A phenylalanine near the end of a helix is the landmark of this site on the target, a putative ankyrin-like protein. Around it lie a second phenylalanine, two arginines and several polar loop residues.

Target sequence: MTDGLSNEVIAGTFDLARQGRLGPLGEMLDAGVPVDVRNPRGDTLLIIAAYAEQTDVVADLIARGADKDAVNANGQTAVSCAVFRRNEPLLRMLLAAGADQDAGAHTAREVADQFQLTEMRAVLDSY

Starting binder, a nanobody (VHH) of 123 residues: QVQLVETGGGLVQAGGSLRLSCVASGGTGSIELVGWFRQAPGKERDFVAGIWIDNGSTYYQDSVKGRFTISRDNAKNTVYLQMNSLKPEDTAVYYCKALALVGVGRTRIEYVWGRGTLVTVSS

Structure prediction before any mutation:
Amino acid sequence: MTDGLSNEVIAGTFDLARQGRLGPLGEMLDAGVPVDVRNPRGDTLLIIAAYAEQTDVVADLIARGADKDAVNANGQTAVSCAVFRRNEPLLRMLLAAGADQDAGAHTAREVADQFQLTEMRAVLDSY
Amino acid sequence: QVQLVETGGGLVQAGGSLRLSCVASGGTGSIELVGWFRQAPGKERDFVAGIWIDNGSTYYQDSVKGRFTISRDNAKNTVYLQMNSLKPEDTAVYYCKALALVGVGRTRIEYVWGRGTLVTVSS
Repeated sequence: MTDGLSNEVIAGTFDLARQGRLGPLGEMLDAGVPVDVRNPRGDTLLIIAAYAEQTDVVADLIARGADKDAVNANGQTAVSCAVFRRNEPLLRMLLAAGADQDAGAHTAREVADQFQLTEMRAVLDSY
Repeated sequence: QVQLVETGGGLVQAGGSLRLSCVASGGTGSIELVGWFRQAPGKERDFVAGIWIDNGSTYYQDSVKGRFTISRDNAKNTVYLQMNSLKPEDTAVYYCKALALVGVGRTRIEYVWGRGTLVTVSS
């Protein structure tokens, strides 16, 4: 689990994901930070990277086996973050990797419908 | 709990301009996305423009691109719709809509509509 990791190390790792610092993030993961580590809000590194639109970090985390369907305390997933940010390349990457577009309390499809994110809805429908 | 009030509607000649305001109150820190919608006589309510409150990113229906601008003033809890080069086809009741994250841990989406403001564009 995370019993050998300080809160400072975990927070720093999330900062690296948010900032798109792929090299340093990889070093932290190689050193033993779990790929699915959670911050106090229940985010994983994947969710934070998706919300911050750090596509290279998302790709690397997927390659390292991150849980593509993780849900944070706000009910968000990486897919719902991509839809919310209206980021089509990121959304396509997550869906192609097999992420479940129906995971989470705030479904990506519902948000796209309510605010007419029509390009996002078209991508969701194609998978 | 979140409430939205639209102002700024009225009668304007074709080619003219109006600025609509959408003022939010009650739990405004929970608002993530605001959109303007409009309903022309005999038509269904259609999307016009949207803005993300956190970073100001915007998007528009194609028919209004270049003529309408959505913007925000987070200090005033207000979202604006600047409408330029108005056409009779823009005549409608204009509504703002918010997506808010509410509840403990902000886990529930709440959608809130304003009551609308009438815009009439005449020749």

Residues are numbered sequentially along each chain, not by an antibody scheme. The landmark is target Phe115, which binder Leu33, Lys97, Leu99 and Tyr111 surrounded in the starting model. All structures and binding outcomes here were computed, and none has been measured. Each variant was made from, and compared with, the best design so far, called the parent.

## Variant 1: L33E

Binder Leu33, in CDR1, rested against target Phe115. Predicted affinity decreased with glutamate there, and the variant could not be placed reliably on the target. A charged carboxylate is probably a poor substitute for a greasy side chain beside an aromatic ring.

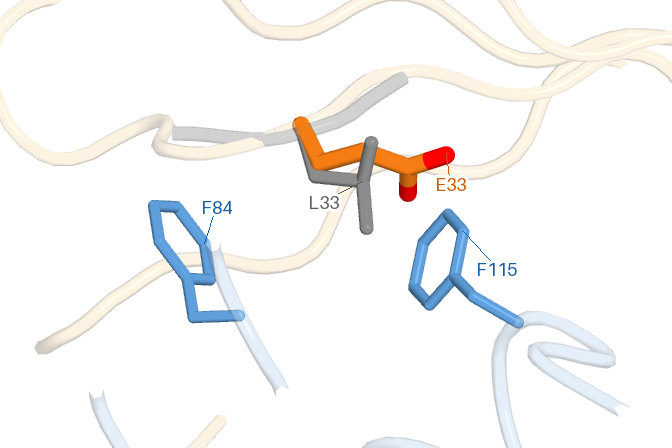
L33E overlaid on the parent's pose near target Phe84 and Phe115, with the old side chain gray, the new one orange and target residues blue. The close-ups each come from a single predicted structure, whose polar contacts are dashed; only those that persist from model to model count as bonds in the text.

## Variant 2: G35P

Gly35, in the binder's CDR1, only grazed target Phe115. Proline made the modelled interaction weaker and left the binding position uncertain. It restricts the backbone and removes an amide hydrogen, which may have disturbed the strand supporting the binding face.

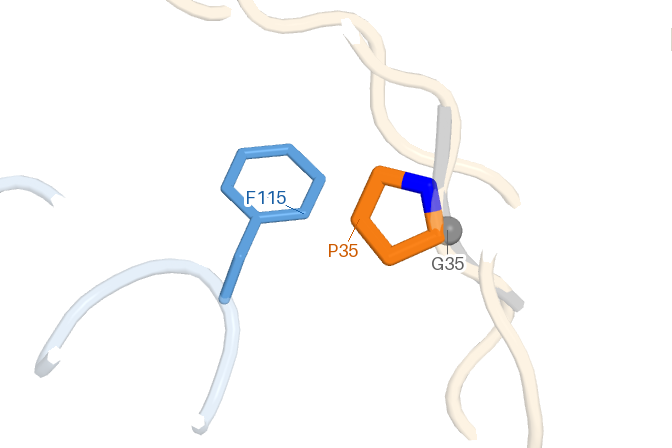
G35P overlaid on the parent's pose, beside target Phe115.

## Variant 3: G105D/Y111R

Both edits fell in CDR3, where binder Gly105 brushed target Ala73 and Asn74, and binder Tyr111 lay against target Gln114 and Phe115. Together they lowered predicted affinity, and no dependable complex emerged. Either lost glycine flexibility or lost aromatic packing could have been responsible.

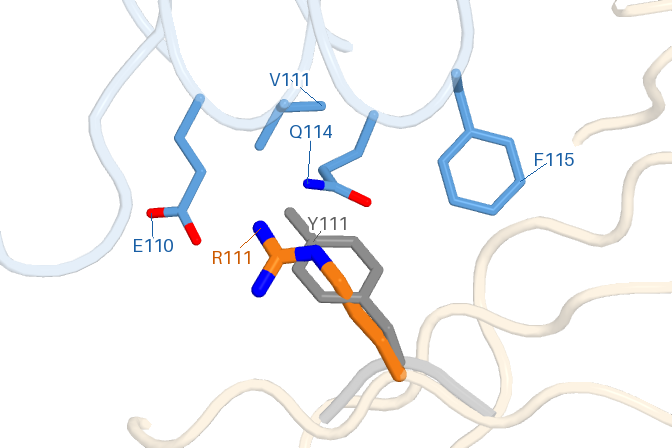
Y111R overlaid on the parent's pose, with target Glu110, Val111, Gln114 and Phe115.

## Variant 4: L101F

Binder Leu101, in CDR3, made only a glancing contact with target His106. With phenylalanine, predicted affinity increased, and this variant became the parent. Phe101 settled against target Asn74 and Gln76, while binder Trp52 gained contact with target Arg85. The broad ring probably covered loop surface that leucine had left open, since side-chain amides can lie flat against aromatic faces.

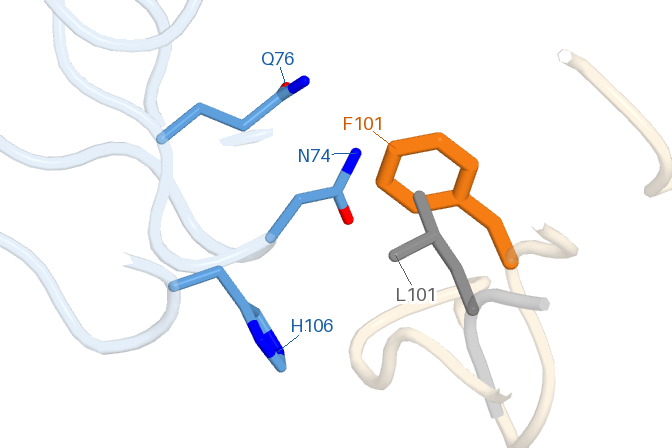
L101F with target Asn74, Gln76 and His106.

## Variant 5: L99F

In the parent, CDR3 residue Leu99 nestled against both target phenylalanines, Phe84 and Phe115. The modelled interaction became much weaker with phenylalanine in its place, and no trustworthy arrangement was found. The edit preserved hydrophobicity, so the likely problem was shape: a rigid ring may not fit where leucine did.

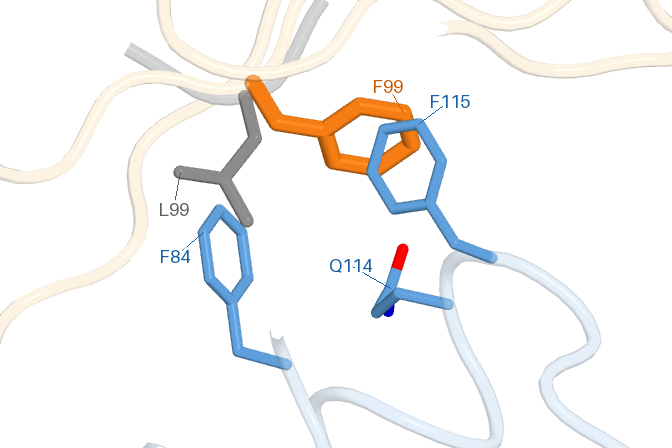
L99F overlaid on the parent's pose, among target Phe84, Gln114 and Phe115.

## Variant 6: T107S

Binder Thr107, in CDR3, lightly touched target Ala73 and Asn74. Serine left predicted affinity essentially unchanged and was not kept. It made the same faint contacts, suggesting that the threonine methyl group contributed little.

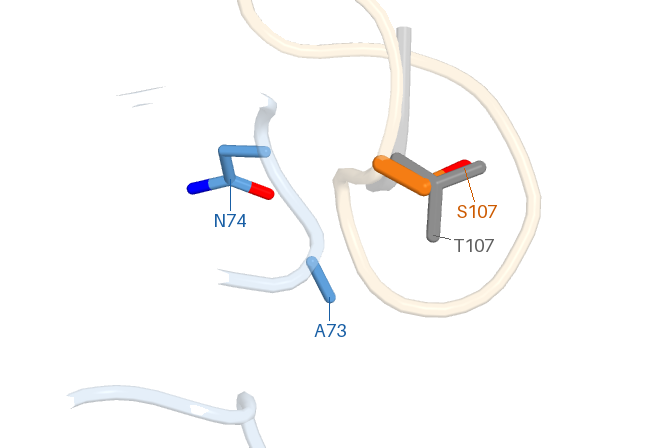
T107S beside target Ala73 and Asn74.

## Variant 7: Y59E/F101L

Tyr59, in the binder's CDR2, leaned on target Arg86 and Leu117 and hydrogen-bonded to the backbone of Phe115. Binder Phe101 covered target Asn74 and Gln76. Predicted affinity fell sharply, and the complex could not be modelled with confidence. Restoring leucine presumably gave up the earlier gain, and glutamate lacks the ring and reach of tyrosine, but the share of each edit is unknown.

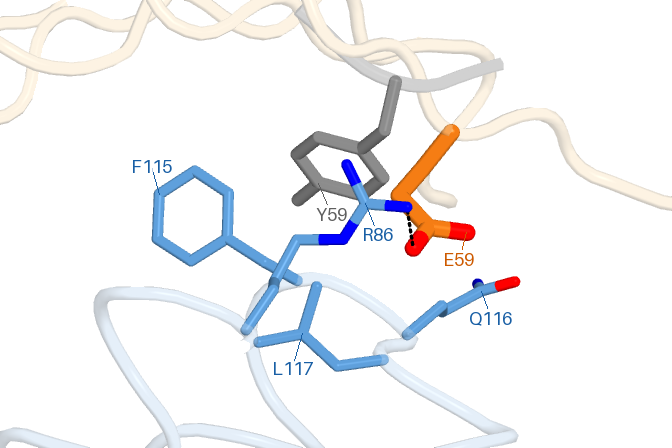
Y59E with target Arg86, Phe115, Gln116 and Leu117.

## Variant 8: G35V/Y111T

Binder Gly35 sat at the edge of target Phe115, and binder Tyr111 pressed against that ring and target Gln114. This pair greatly weakened the modelled interaction, leaving no well-defined binding position. Valine may have crowded a tight spot, or threonine may have been too short to replace tyrosine's packing.

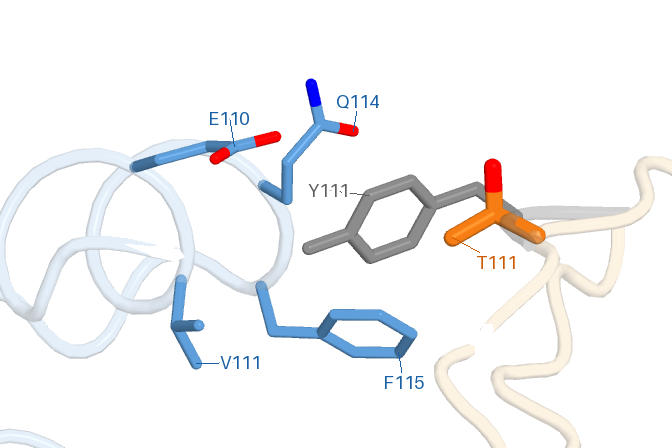
Y111T overlaid on the parent's pose, near target Glu110, Val111, Gln114 and Phe115.

## Variant 9: N55V/F101W

Binder Asn55, in CDR2, skimmed target Arg85, while binder Phe101 lay on target Asn74 and Gln76. A large decrease in predicted affinity followed, with no reliable placement of the binder. Tryptophan may have been too bulky, or the branched valine may have strained the CDR2 turn. Neither edit was tested alone.

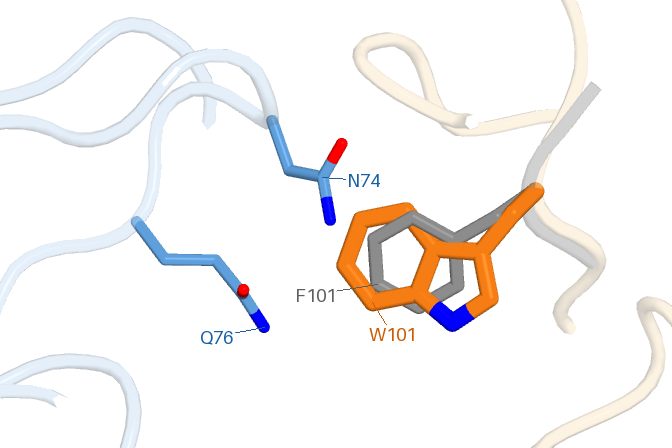
F101W overlaid on the parent's pose, with target Asn74 and Gln76.

## Variant 10: A98R

Ala98, near the base of the binder's CDR3, had marginal contact with target Phe115. Arginine weakened the modelled interaction. Its contact was just as marginal, so the contacts do not explain the loss.

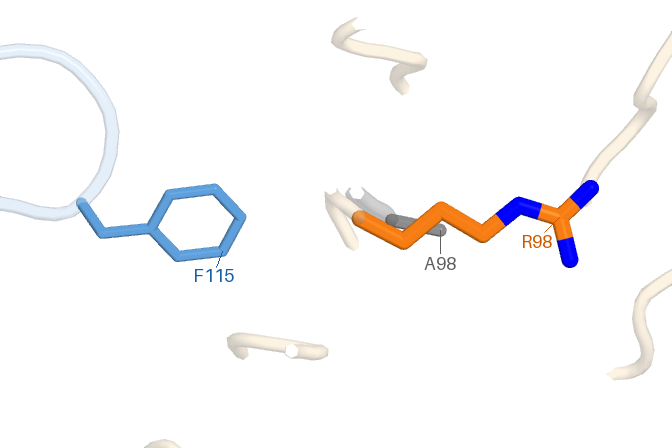
A98R near target Phe115.

## Variant 11: Y111R

This time binder Tyr111, which lay against target Gln114 and Phe115, was edited alone. Predicted affinity decreased steeply, and the binder's position became uncertain. A flexible, charged arginine probably could not reproduce the ring's packing, even with target Glu110 nearby. The same edit may therefore have contributed to the loss in variant 3.

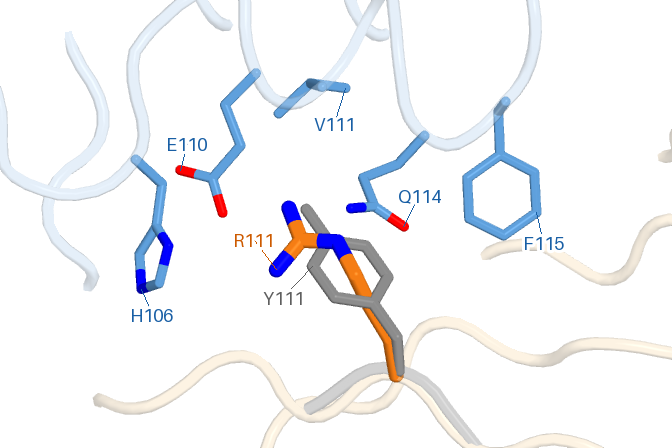
Y111R overlaid on the parent's pose, with target His106, Glu110, Val111, Gln114 and Phe115.

## Variant 12: W52Y

Binder Trp52, in CDR2, hydrogen-bonded to the backbone of target Phe84 and contacted Phe84, Arg85 and Arg86. The modelled interaction got stronger with tyrosine, and the edit was carried forward alongside L101F. Tyr52 kept the hydrogen bond and the packing with Phe84 and Arg86, but no longer rested on Arg85. Since it gained no contacts, the reason is unclear, though the smaller ring may have allowed better hydrogen-bond geometry.

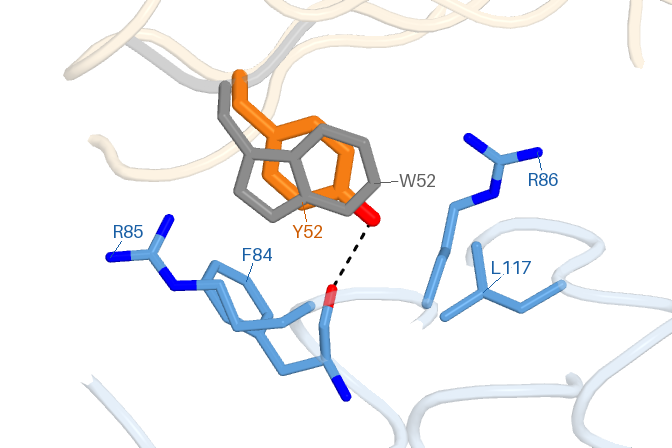
W52Y with target Phe84, Arg85, Arg86 and Leu117.

## Variant 13: V102Y/T107G

In the binder's CDR3, Val102 had no consistent contact with the target, and Thr107 brushed target Ala73, Asn74 and His106. Predicted affinity increased, so both edits joined the parent. Tyr102 just reached target Asn74, and Gly107 formed a main-chain hydrogen bond with the backbone of target Ala73. Glycine may have let the loop approach in a way that threonine and serine did not, but the gain cannot be assigned to either edit alone.

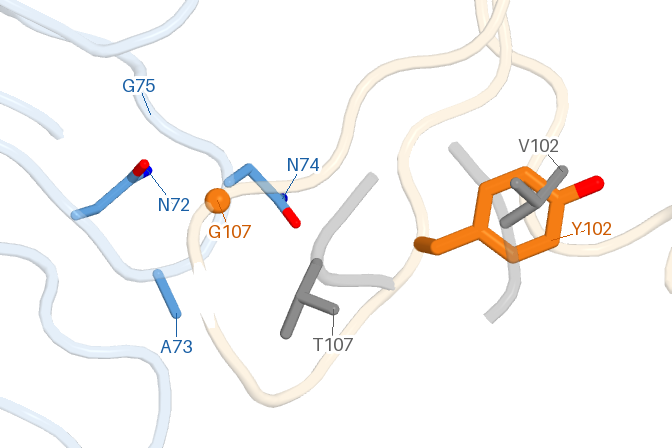
T107G and V102Y beside target Asn72, Ala73, Asn74 and Gly75.

## Variant 14: V34Y/D54E

Binder Val34, in CDR1, was in slight contact with target Phe115, and binder Asp54, in CDR2, formed a salt bridge with target Arg85. The modelled interaction was far weaker after these edits. Tyr34 still only grazed Phe115 and Glu54 kept the salt bridge, so the contacts offered no explanation.

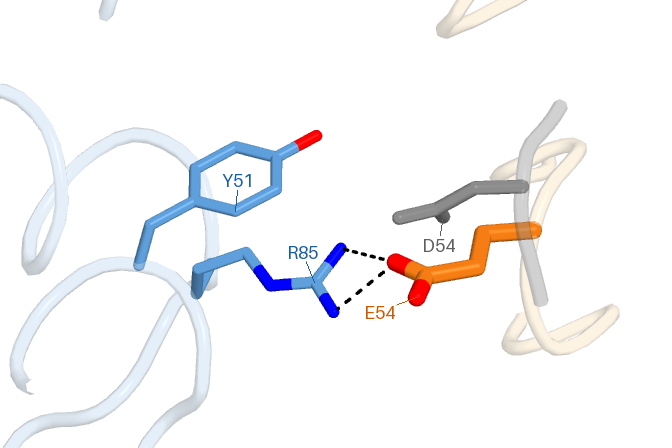
D54E with target Tyr51 and Arg85.

## Variant 15: D54E

Here binder Asp54, the partner of target Arg85, was lengthened to glutamate with no accompanying edit. Predicted affinity again dropped sharply, although the salt bridge persisted. This edit was thus sufficient for a large loss, and the effect of V34Y remained unknown. The extra methylene may have upset the local geometry in a way the contacts do not reveal.

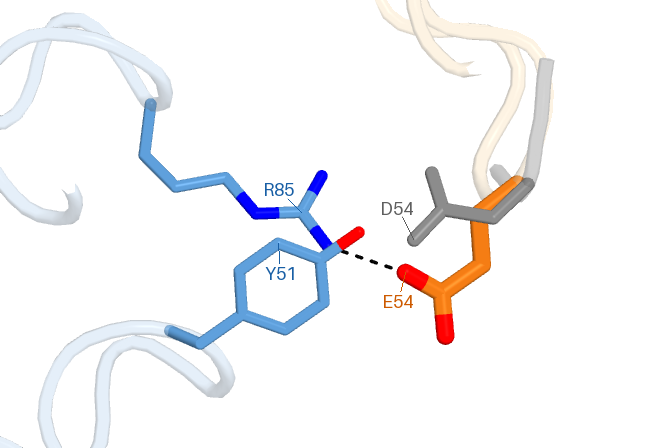
D54E as a single edit, beside target Tyr51 and Arg85.

## Variant 16: S57D

Ser57, in the binder's CDR2, lay at the fringe of target Arg86. With aspartate the modelled interaction stayed about the same, and the parent was retained. Asp57 did form a salt bridge with Arg86, but the cost of pulling both charges away from water may have offset it.

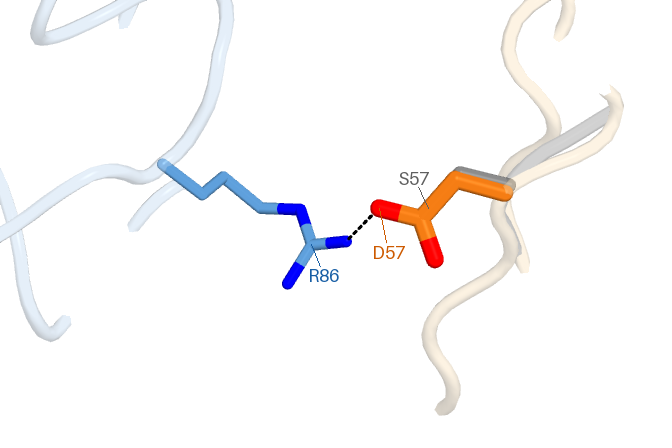
S57D beside target Arg86.

## The final design

The best design was variant 13, which carried W52Y/L101F/V102Y/T107G relative to the start. Its predicted affinity was much higher than that of the starting nanobody, and its interface was modelled with confidence.

Final sequence: QVQLVETGGGLVQAGGSLRLSCVASGGTGSIELVGWFRQAPGKERDFVAGIYIDNGSTYYQDSVKGRFTISRDNAKNTVYLQMNSLKPEDTAVYYCKALAFYGVGRGRIEYVWGRGTLVTVSS

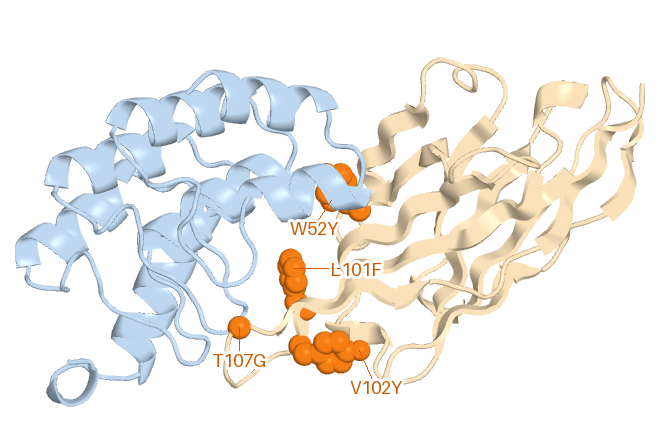
The whole final complex, with the target pale blue, the binder pale orange and side chains that differ from the start as orange spheres.

## What the target wants from a binder

The predictions favored a close-fitting hydrophobic surround for target Phe115 and Phe84, with leucines at binder positions 33 and 99 and tyrosine at 111. Binder Lys97 and Tyr59 added hydrogen bonds to the target backbone at Gln114 and Phe115, respectively, although neither was tested alone.

In CDR2, the models preferred tyrosine to tryptophan at 52, against target Phe84, and aspartate to glutamate at 54, opposite target Arg85. In CDR3, they favored phenylalanine at 101, over target Asn74 and Gln76, and the combination of Tyr102 and Gly107 beside the target's Ala73–Asn74 loop.

The predictions argued against charged replacements at binder positions 33, 98 and 111, proline at 35 and a phenylalanine ring at 99. An extra salt bridge to target Arg86 brought no predicted gain, and side-chain size and shape appeared to matter even where charge or hydrophobicity was preserved.